Sequence variants of a minibinder against diguanylate cyclase

The target, diguanylate cyclase from Chlamydiia: MTRFKPNKLPTLLLITDSPVTRVFFEEAVSKLEDYSLICSNSSIDAFDSMHKTYVSFIVIDENTPYIDLAVMCMKIRKLKEHQHTPILIITAHLKKSFTRRLLKAGATDFLREPLEQDEFFHRMEMANEIKKTKEKMSSLSSRFPVGPSQSTTMDERVVLDDRAVKLISNALADETALALLLIEIDQYDHFHKAHGTKAGSGLLLDFQDHLQKLMRGQDLLFSQKKGRFLVLLPRTSSKAAKFIAENIQESLEMVTFHSGEIAFNLTISIGLVTLDEEGSKTKSASFNFDRLMQAANNCLNEAKKKGNATVAHLPKRGSSS

The starting binder: MSPELRQEFADARKMVTKMMKKFRSGELSKEDVLQILEYRRGIYGPEVAAWVQKVMDIVRAAN

The two are predicted to dock like this:
């Protein structure tokens, strides 16, 4: 029986002028069986390759001559077909300002030198999950009309998505409960307008520090946008999660927050949803994340009508008649 | 005992009282209660966490 060869394999584009780096990726990609490798040593050749071939994954060596990494990432993201294509940056040193700048420009993640194949494979898997999540969220947004109570602008949560997807994948595989909380500081926009950007940023830092103290080691906390936070609680049922969320709300109400010399008391609103135990195991992690985010956002909008409130969405159980 | 530790115990007792009331009424299941206790044990210091563990052991033995 004749084996079918795929006419088009997923292609990894490596941008480097280093023979050592090229050999590393030639060996690593050969182990993937389903990937082709294209190597370019300039931005012009890299964009020509992206035009001629559907590139599914991009790796950029920071040491490639005549490439501004941030400019390169921004140019790639302006291409419609590459809005979500994973981009890994090879770097010898991970500095906070460097990584923040490149993430803002459109990089997905970083691969620290010296290169190790297991680390590359792990980073590649995580980056592909981020792509899947972003594509599913974009598709979901276009299916639901914008309502008058929708309060949000576009998200800036690249790092958040891969850890959240991983946690949801684990919950699906283990058939365990998972809770998702969207937490918003009541009237943050009024505070920001009254006190300015510096005071607003200081409040957000102090608030996040206090909220972090209420998280276990296995819990995830992310800033989603100014004044809004995403929390994931693994192994937490809907009723337990509601109790925990109400306790978070009550605890933070008692805190005096500081931004410089300014002291504040504030309240929060919480939208809460839990992973549906029966319906969720037949769907991907990105589908489940998108559904949880939508449900939690609806609950958060309801909570914000009162302020200082927690609203829980209890997903329909898969065994209900 | 330090004032911070006294406050942690007071907070833990208050939380357990509120939670156990909901457990006896049937609002929270045994599994819900154990998840809440595990969550709270994870944020307390070792003395209060050990006390919470004893409460968890009592709840596990309940039937």
């Amino acid at each position: 029986m004749t084996r079918f060869k795929p006419n088009k394999l997923p292609t990894l584009l490596l941008i480097t002028d280093s023979p050592v780096t090229r050999v590393f990726f030639e060996e690593a990609v050969s182990k993937l069986e389903d990937y082709s490798l294209i190597c370019s040593n300039s931005s012009i050749d890299a964009f020509d390759s992206m035009h001629k071939t559907y590139v599914s994954f991009i790796v950029i060596d920071e040491n490639t001559p005549y490439i501004d990494l941030a400019v390169m990432c921004m140019k790639i993201r302006k291409l419609k077909e590459h809005q979500h294509t994973p981009i890994l940056i090879i770097t010898a040193h991970l500095k906070k300002s460097f990584t923040r700048r490149l993430l803002k420009a459109g990089a997905t993640d970083f691969l620290r030198e010296p290169l190790e194949q297991d680390e590359f494979f792990h980073r590649m898997e995580m980056a592909n999950e981020i792509k899947k999540t972003k594509e599913k969220m974009s598709s979901l947004s276009s299916r639901f009309p914008v309502g008058p109570s929708q309060s949000t602008t576009m998200d800036e949560r690249v790092v958040l998505d891969d850890r959240a997807v991983k946690l949801i994948s684990n919950a699906l595989a283990d058939e365990t409960a998972l809770a998702l909380l969207l937490i918003e500081i009541d009237q943050y926009d009024h505070f920001h307008k009254a006190h300015g950007t510096k005071a607003g940023s200081g409040l957000l830092l102090d608030f996040q520090d206090h909220l972090q103290k209420l998280m276990r080691g296995q819990d995830l906390l992310f800033s989603q946008k100014k004044g809004r936070f995403l929390v994931l609680l693994p192994r937490t049922s809907s009723k337990a999660a509601k109790f925990i969320a109400e306790n978070i709300q009550e605890s933070l109400e008692m805190v005096t927050f500081h931004s410089g010399e300014i002291a504040f008391n504030l309240t929060i609103s919480i939208g809460l949803v839990t992973l549906d135990e029966e319906g969720s195991k037949t769907k991907s992690a990105s589908f489940n994340f998108d559904r949880l985010m939508q449900a939690a956002n609806n609950c958060l909008n309801e909570a914000k009508k009162k302020g200082n409130a927690t609203v829980a969405h209890l997903p329909k159980r898969g065994s209900s008649s | 005992m330090s004032p911070e530790l006294r406050q942690e115990f007071a907070d833990a007792r208050k939380m357990v009282t509120k939670m156990m009331k909901k457990f006896r009424s049937g609002e929270l299941s045994k599994e819900d209660v154990l998840q809440i206790l595990e969550y709270r044990r994870g944020i307390y210091g070792p003395e209060v966490a050990a006390w919470v563990q004893k409460v968890m052991d009592i709840v596990r033995a309940a039937n």

Every structure and every judgment of binding here came from computation, with nothing measured at the bench.

(1) The starting binder served as the first template for Glu38→Asp, in helix 2, where the glutamate only grazed target Arg216. The result was a predicted gain, and the change was kept. Asp38 formed a salt bridge with Arg216, probably because the shorter side chain placed its carboxylate better against the guanidinium group.

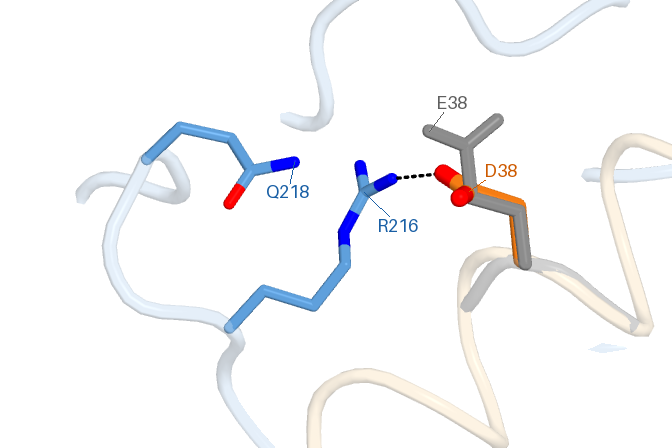
Glu38→Asp beside target Arg216 and Gln218, with the old side chain in gray, the new one in orange and target residues in blue. Here and below, any dashes link polar atoms that lie close in one sampled model; the discussion ignores those that don't recur across predictions.

(2) Met19→Arg replaced a helix 1 methionine that rested on target Phe243. The variant ranked far worse than the template and was dropped. It could not be placed reliably on the target, but a charged group is plausibly a poor substitute for flexible, nonpolar packing at this ring.

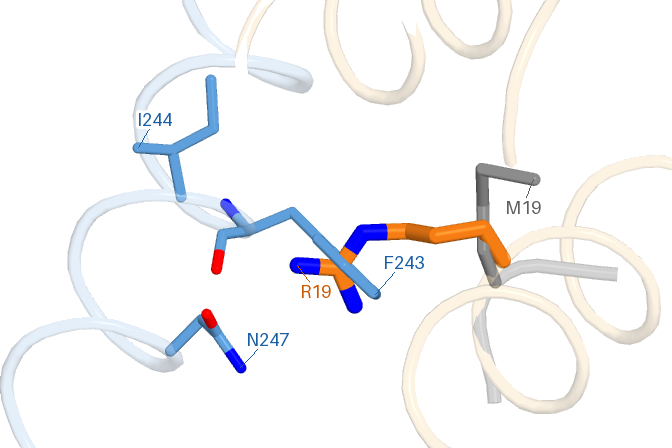
Met19→Arg, superposed on the template's pose, with target Phe243, Ile244 and Asn247.

(3) In helix 2, Tyr39→Lys exchanged a residue that hydrogen-bonded to the backbone of target Leu214 and lay against target Arg216 and Ile244. The calculation strongly disfavored it, so Tyr39 stayed. No dependable pose emerged. Lysine lacks the ring's broad surface and would bring positive charge close to Arg216, either of which might have hurt.

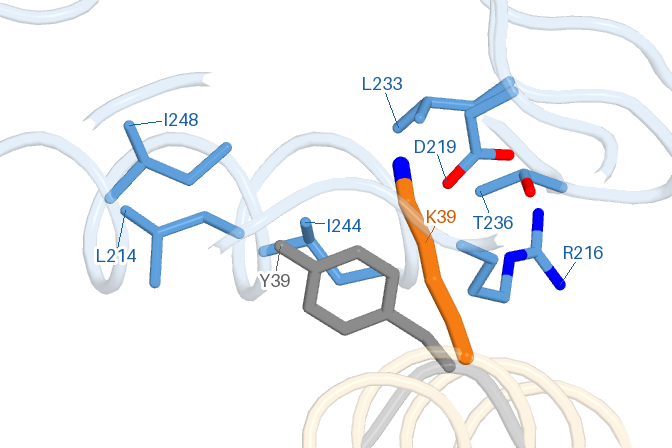
Tyr39→Lys, laid onto the template's pose, with nearby target residues including Leu214, Arg216, Asp219 and Ile244.

(4) Lys22→Tyr altered another helix 1 residue in contact with target Phe243. A large predicted loss followed, and the template was retained. The binding mode became uncertain, leaving no contacts to explain why a ring beside a phenylalanine fared so poorly.

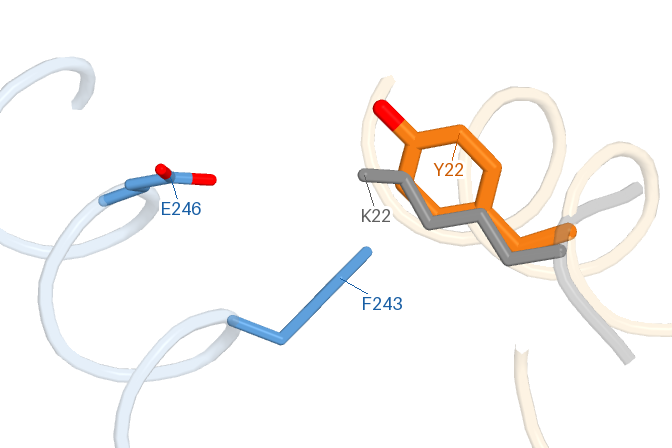
Lys22→Tyr next to target Phe243 and Glu246.

(5) Ile43→Phe enlarged a helix 2 side chain that sat against target Leu214, Met215 and Arg216. This variant was inferior by the score and was set aside. Phe43 met target Lys213 and Leu214 in a shifted pose, while binder Lys18 lost its packing against target Phe243 and its salt bridge to target Glu250. Accommodating the ring apparently moved the binder at the expense of helix 1.

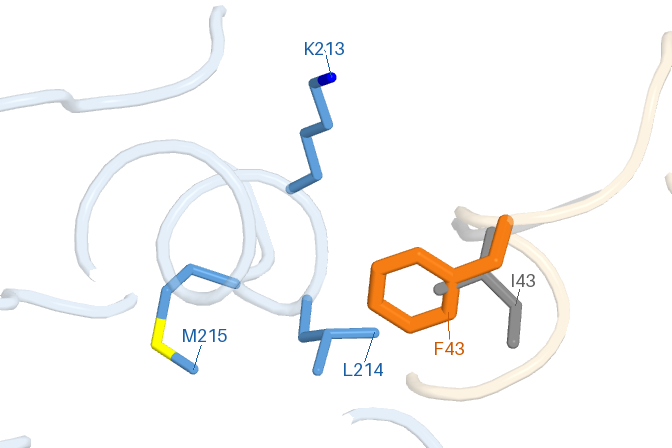
Ile43→Phe with target Lys213, Leu214 and Met215, the old binder superposed on the new pose.

(6) Tyr39→Phe removed only the hydroxyl from the tyrosine that touched target Arg216 and Ile244 and hydrogen-bonded to the target backbone at Leu214. The variant was expected to be a much weaker binder and was not kept. Its placement was unreliable, but since the ring alone did not suffice, the hydrogen bond probably mattered greatly, as it may have in the lysine variant.

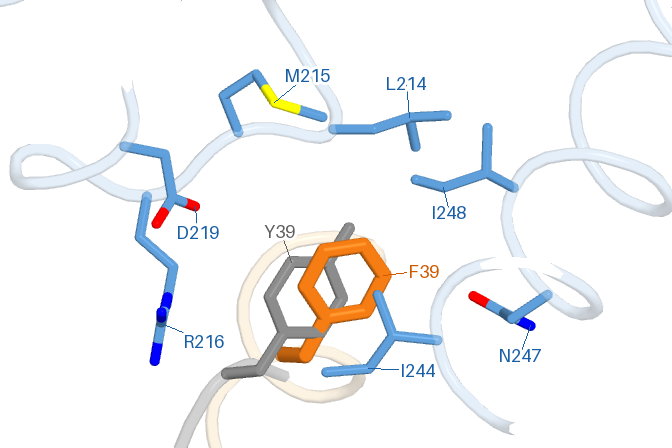
Tyr39→Phe among target residues including Leu214, Arg216, Asp219 and Ile244.

(7) With Ile36→Ser, a small polar residue replaced the helix 2 isoleucine packed against target Ala240 and Phe243. It was far inferior by the score, leaving the template as it was. The model gave no trustworthy arrangement of the complex; serine presumably left this nonpolar patch poorly covered.

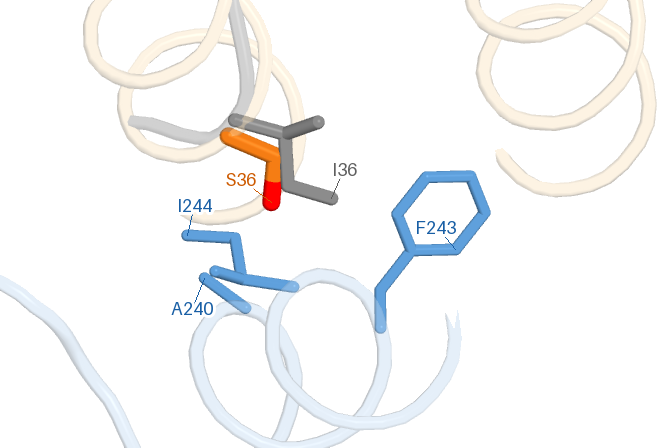
Ile36→Ser, overlaid on the template's pose, with target Ala240, Phe243 and Ile244.

(8) Asp32→Leu took away a helix 2 carboxylate that hydrogen-bonded to target Ser237. The variant ranked worse and was discarded. Leu32 leaned on target Lys239 and Ala240, and the binder shifted. Its Gln35 reached target Ala240, and its Tyr39 gained a hydrogen bond to target Asp219 and packing against target Leu233. However, binder Lys18 left target Phe243, and binder Glu27 and Leu28 left target Lys239. The aspartate's hydrogen bond seems to have helped set the binder's position.

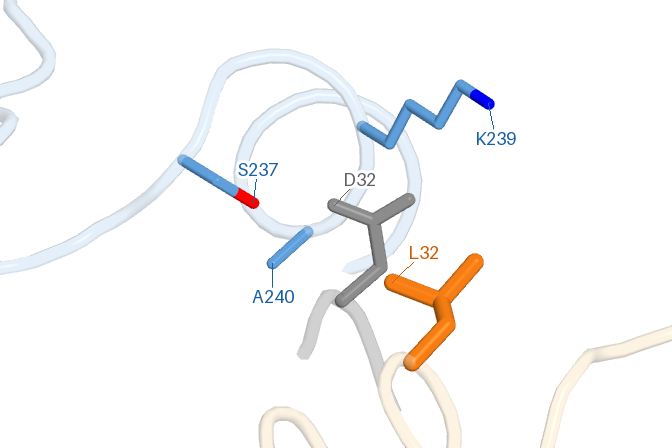
Asp32→Leu alongside target Ser237, Lys239 and Ala240.

(9) Lys18→Leu changed the helix 1 lysine that lay on target Phe243 and formed a salt bridge with target Glu250. The predicted loss was large, so the lysine remained. No pose could be assigned with confidence. Leucine could supply nonpolar surface, but it lacks the reach and charge that probably secured the binder at Glu250.

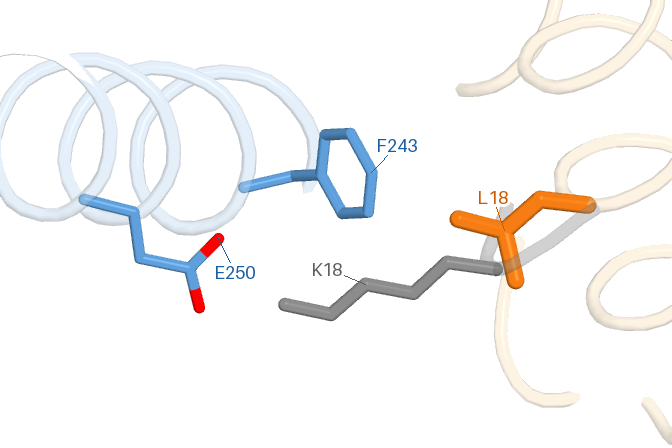
Lys18→Leu with target Phe243 and Glu250.

(10) Met15→Ala shortened a helix 1 side chain that also rested against target Phe243. The calculation strongly favored this variant, which became the template. Ala15 made only marginal contact with the ring, so added packing did not explain the result. Relief of crowding and alanine's high helix propensity were both possible reasons.

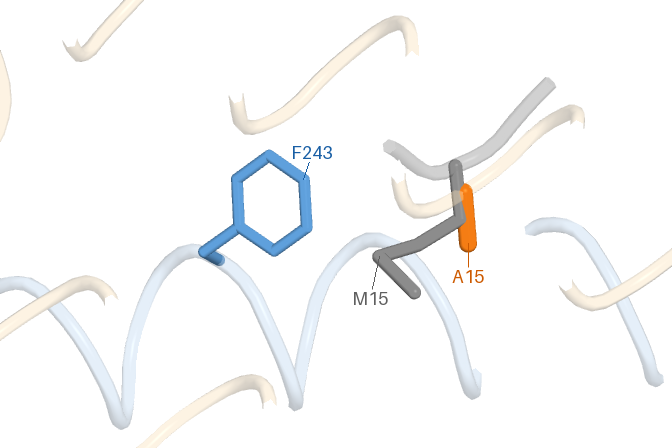
Met15→Ala beside target Phe243.

(11) Arg40→Leu replaced a helix 2 arginine that merely brushed target Asn247. It ranked far better and was carried forward with Asp38 and Ala15. Leu40 touched Asn247 just as lightly, so the contacts offered no explanation. Removing a long, charged side chain from the edge of the interface may have lowered the cost of shedding water.

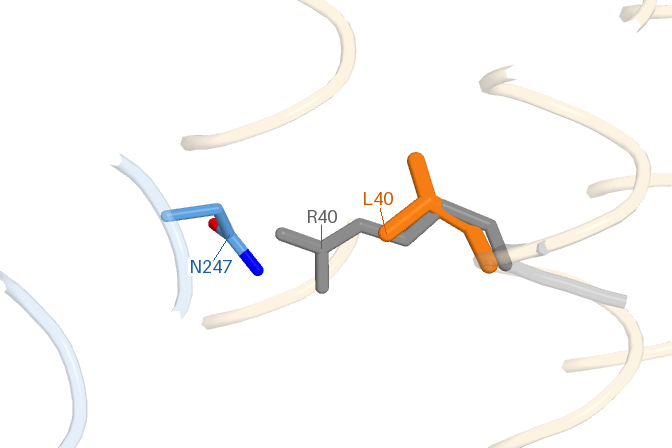
Arg40→Leu near target Asn247.

(12) Gln35→His exchanged a helix 2 glutamine that contacted target Thr236 and hydrogen-bonded to the backbone and side chain of target Ser237. The ranking was essentially unchanged, and the template kept glutamine. His35 preserved the backbone bond and packed against target Arg235, Thr236 and Ser237, which perhaps offset the lost bond to the serine side chain.

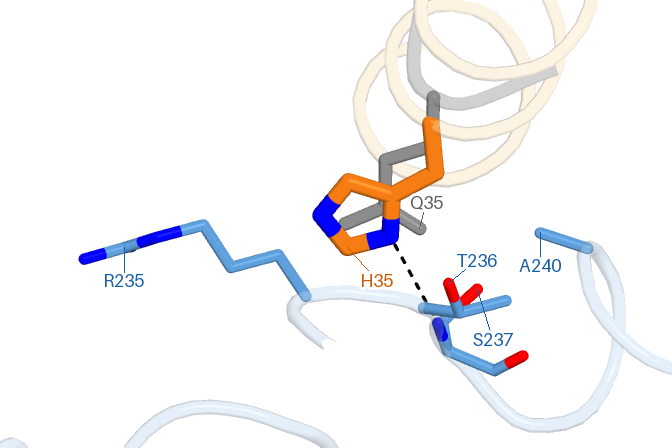
Gln35→His with target Arg235, Thr236, Ser237 and Ala240.

(13) Lys22→Trp put an indole where the binder's lysine met target Phe243. The variant was about level with the template by the score and was not adopted. Trp22 spread across target Lys242, Phe243 and Glu246 without predicted benefit. Bulk alone was therefore unlikely to explain the tyrosine result, although that change had been made in a template lacking Ala15 and Leu40.

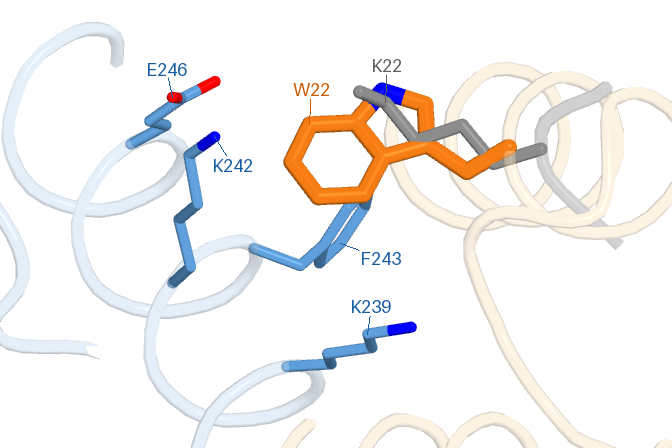
Lys22→Trp among target Lys239, Lys242, Phe243 and Glu246.

(14) Glu27→Val altered a binder loop residue whose backbone hydrogen-bonded to target Lys239. The calculation showed no real preference, so Glu27 stayed. Val27 made the same bond, as one might expect of a main-chain interaction. Binder Lys22 gained a salt bridge to target Glu246 and binder Gln35 contacted target Ala240, with no evident net advantage.

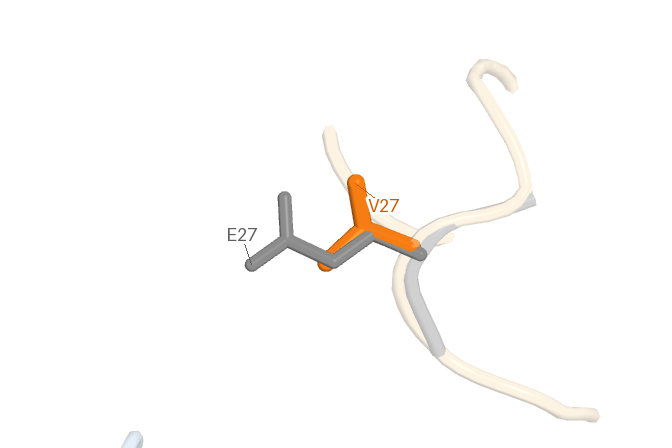
Glu27→Val, with no target residue near enough to be drawn.

(15) Ile36→Pro placed proline in helix 2, where isoleucine covered target Ala240 and Phe243. Expected to be a far weaker binder, this variant was rejected. Pro36 still touched both residues, but binder Asp32 traded its hydrogen bond to target Ser237 for packing and a salt bridge with target Lys239, and binder Glu27 lost its backbone bond to that lysine. Proline lacks an amide hydrogen and probably distorted the helix.

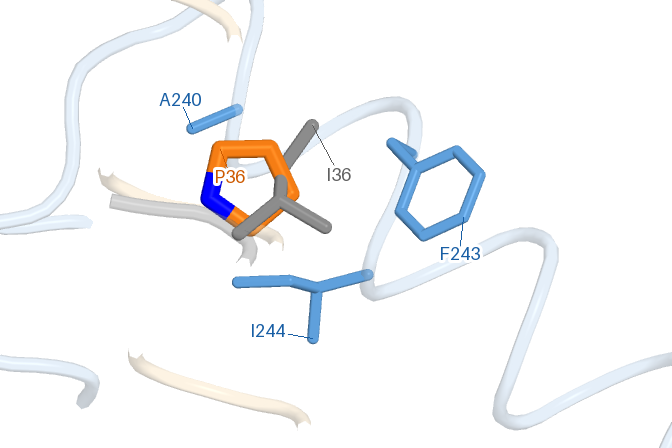
Ile36→Pro with target Ala240, Phe243 and Ile244.

The best design overall was Met15→Ala/Glu38→Asp/Arg40→Leu, from variant 11. It ranked far better than the start, and its interface was predicted with confidence.

Its sequence: MSPELRQEFADARKAVTKMMKKFRSGELSKEDVLQILDYLRGIYGPEVAAWVQKVMDIVRAAN

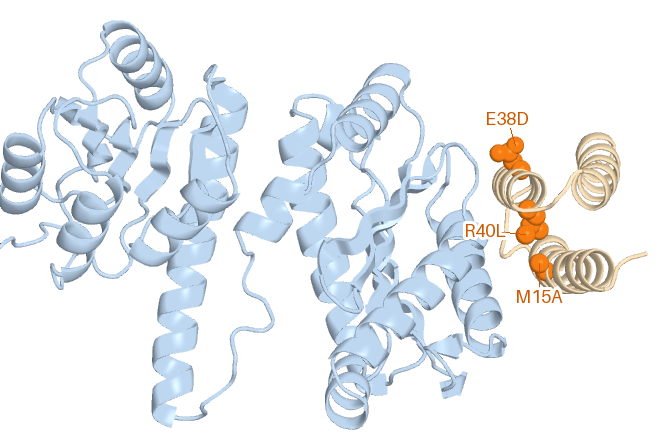
The final complex, with the target in pale blue, the binder in pale orange and the side chains from Met15→Ala/Glu38→Asp/Arg40→Leu as orange spheres.

The predictions favored a binder with nonpolar packing around target Phe243, framed by specific polar contacts. Binder Met19 and Ile36 supplied that packing, while binder Ile43 suited target Leu214 and Met215 better than a larger ring did. The preferred polar partners on the binder were Tyr39, hydroxyl included, for the target backbone at Leu214, Lys18 for target Glu250, Asp32 for target Ser237 and Asp38 for target Arg216. At the margins, the calculation preferred a small residue at binder position 15 and leucine over arginine at 40.

Binder positions 27 and 35 tolerated the changes tried, whereas position 22 accepted tryptophan in one template but not tyrosine in another. The predictions argued against arginine at 19, serine or proline at 36, and trading the polar groups at 18, 32 or 39 for purely nonpolar side chains.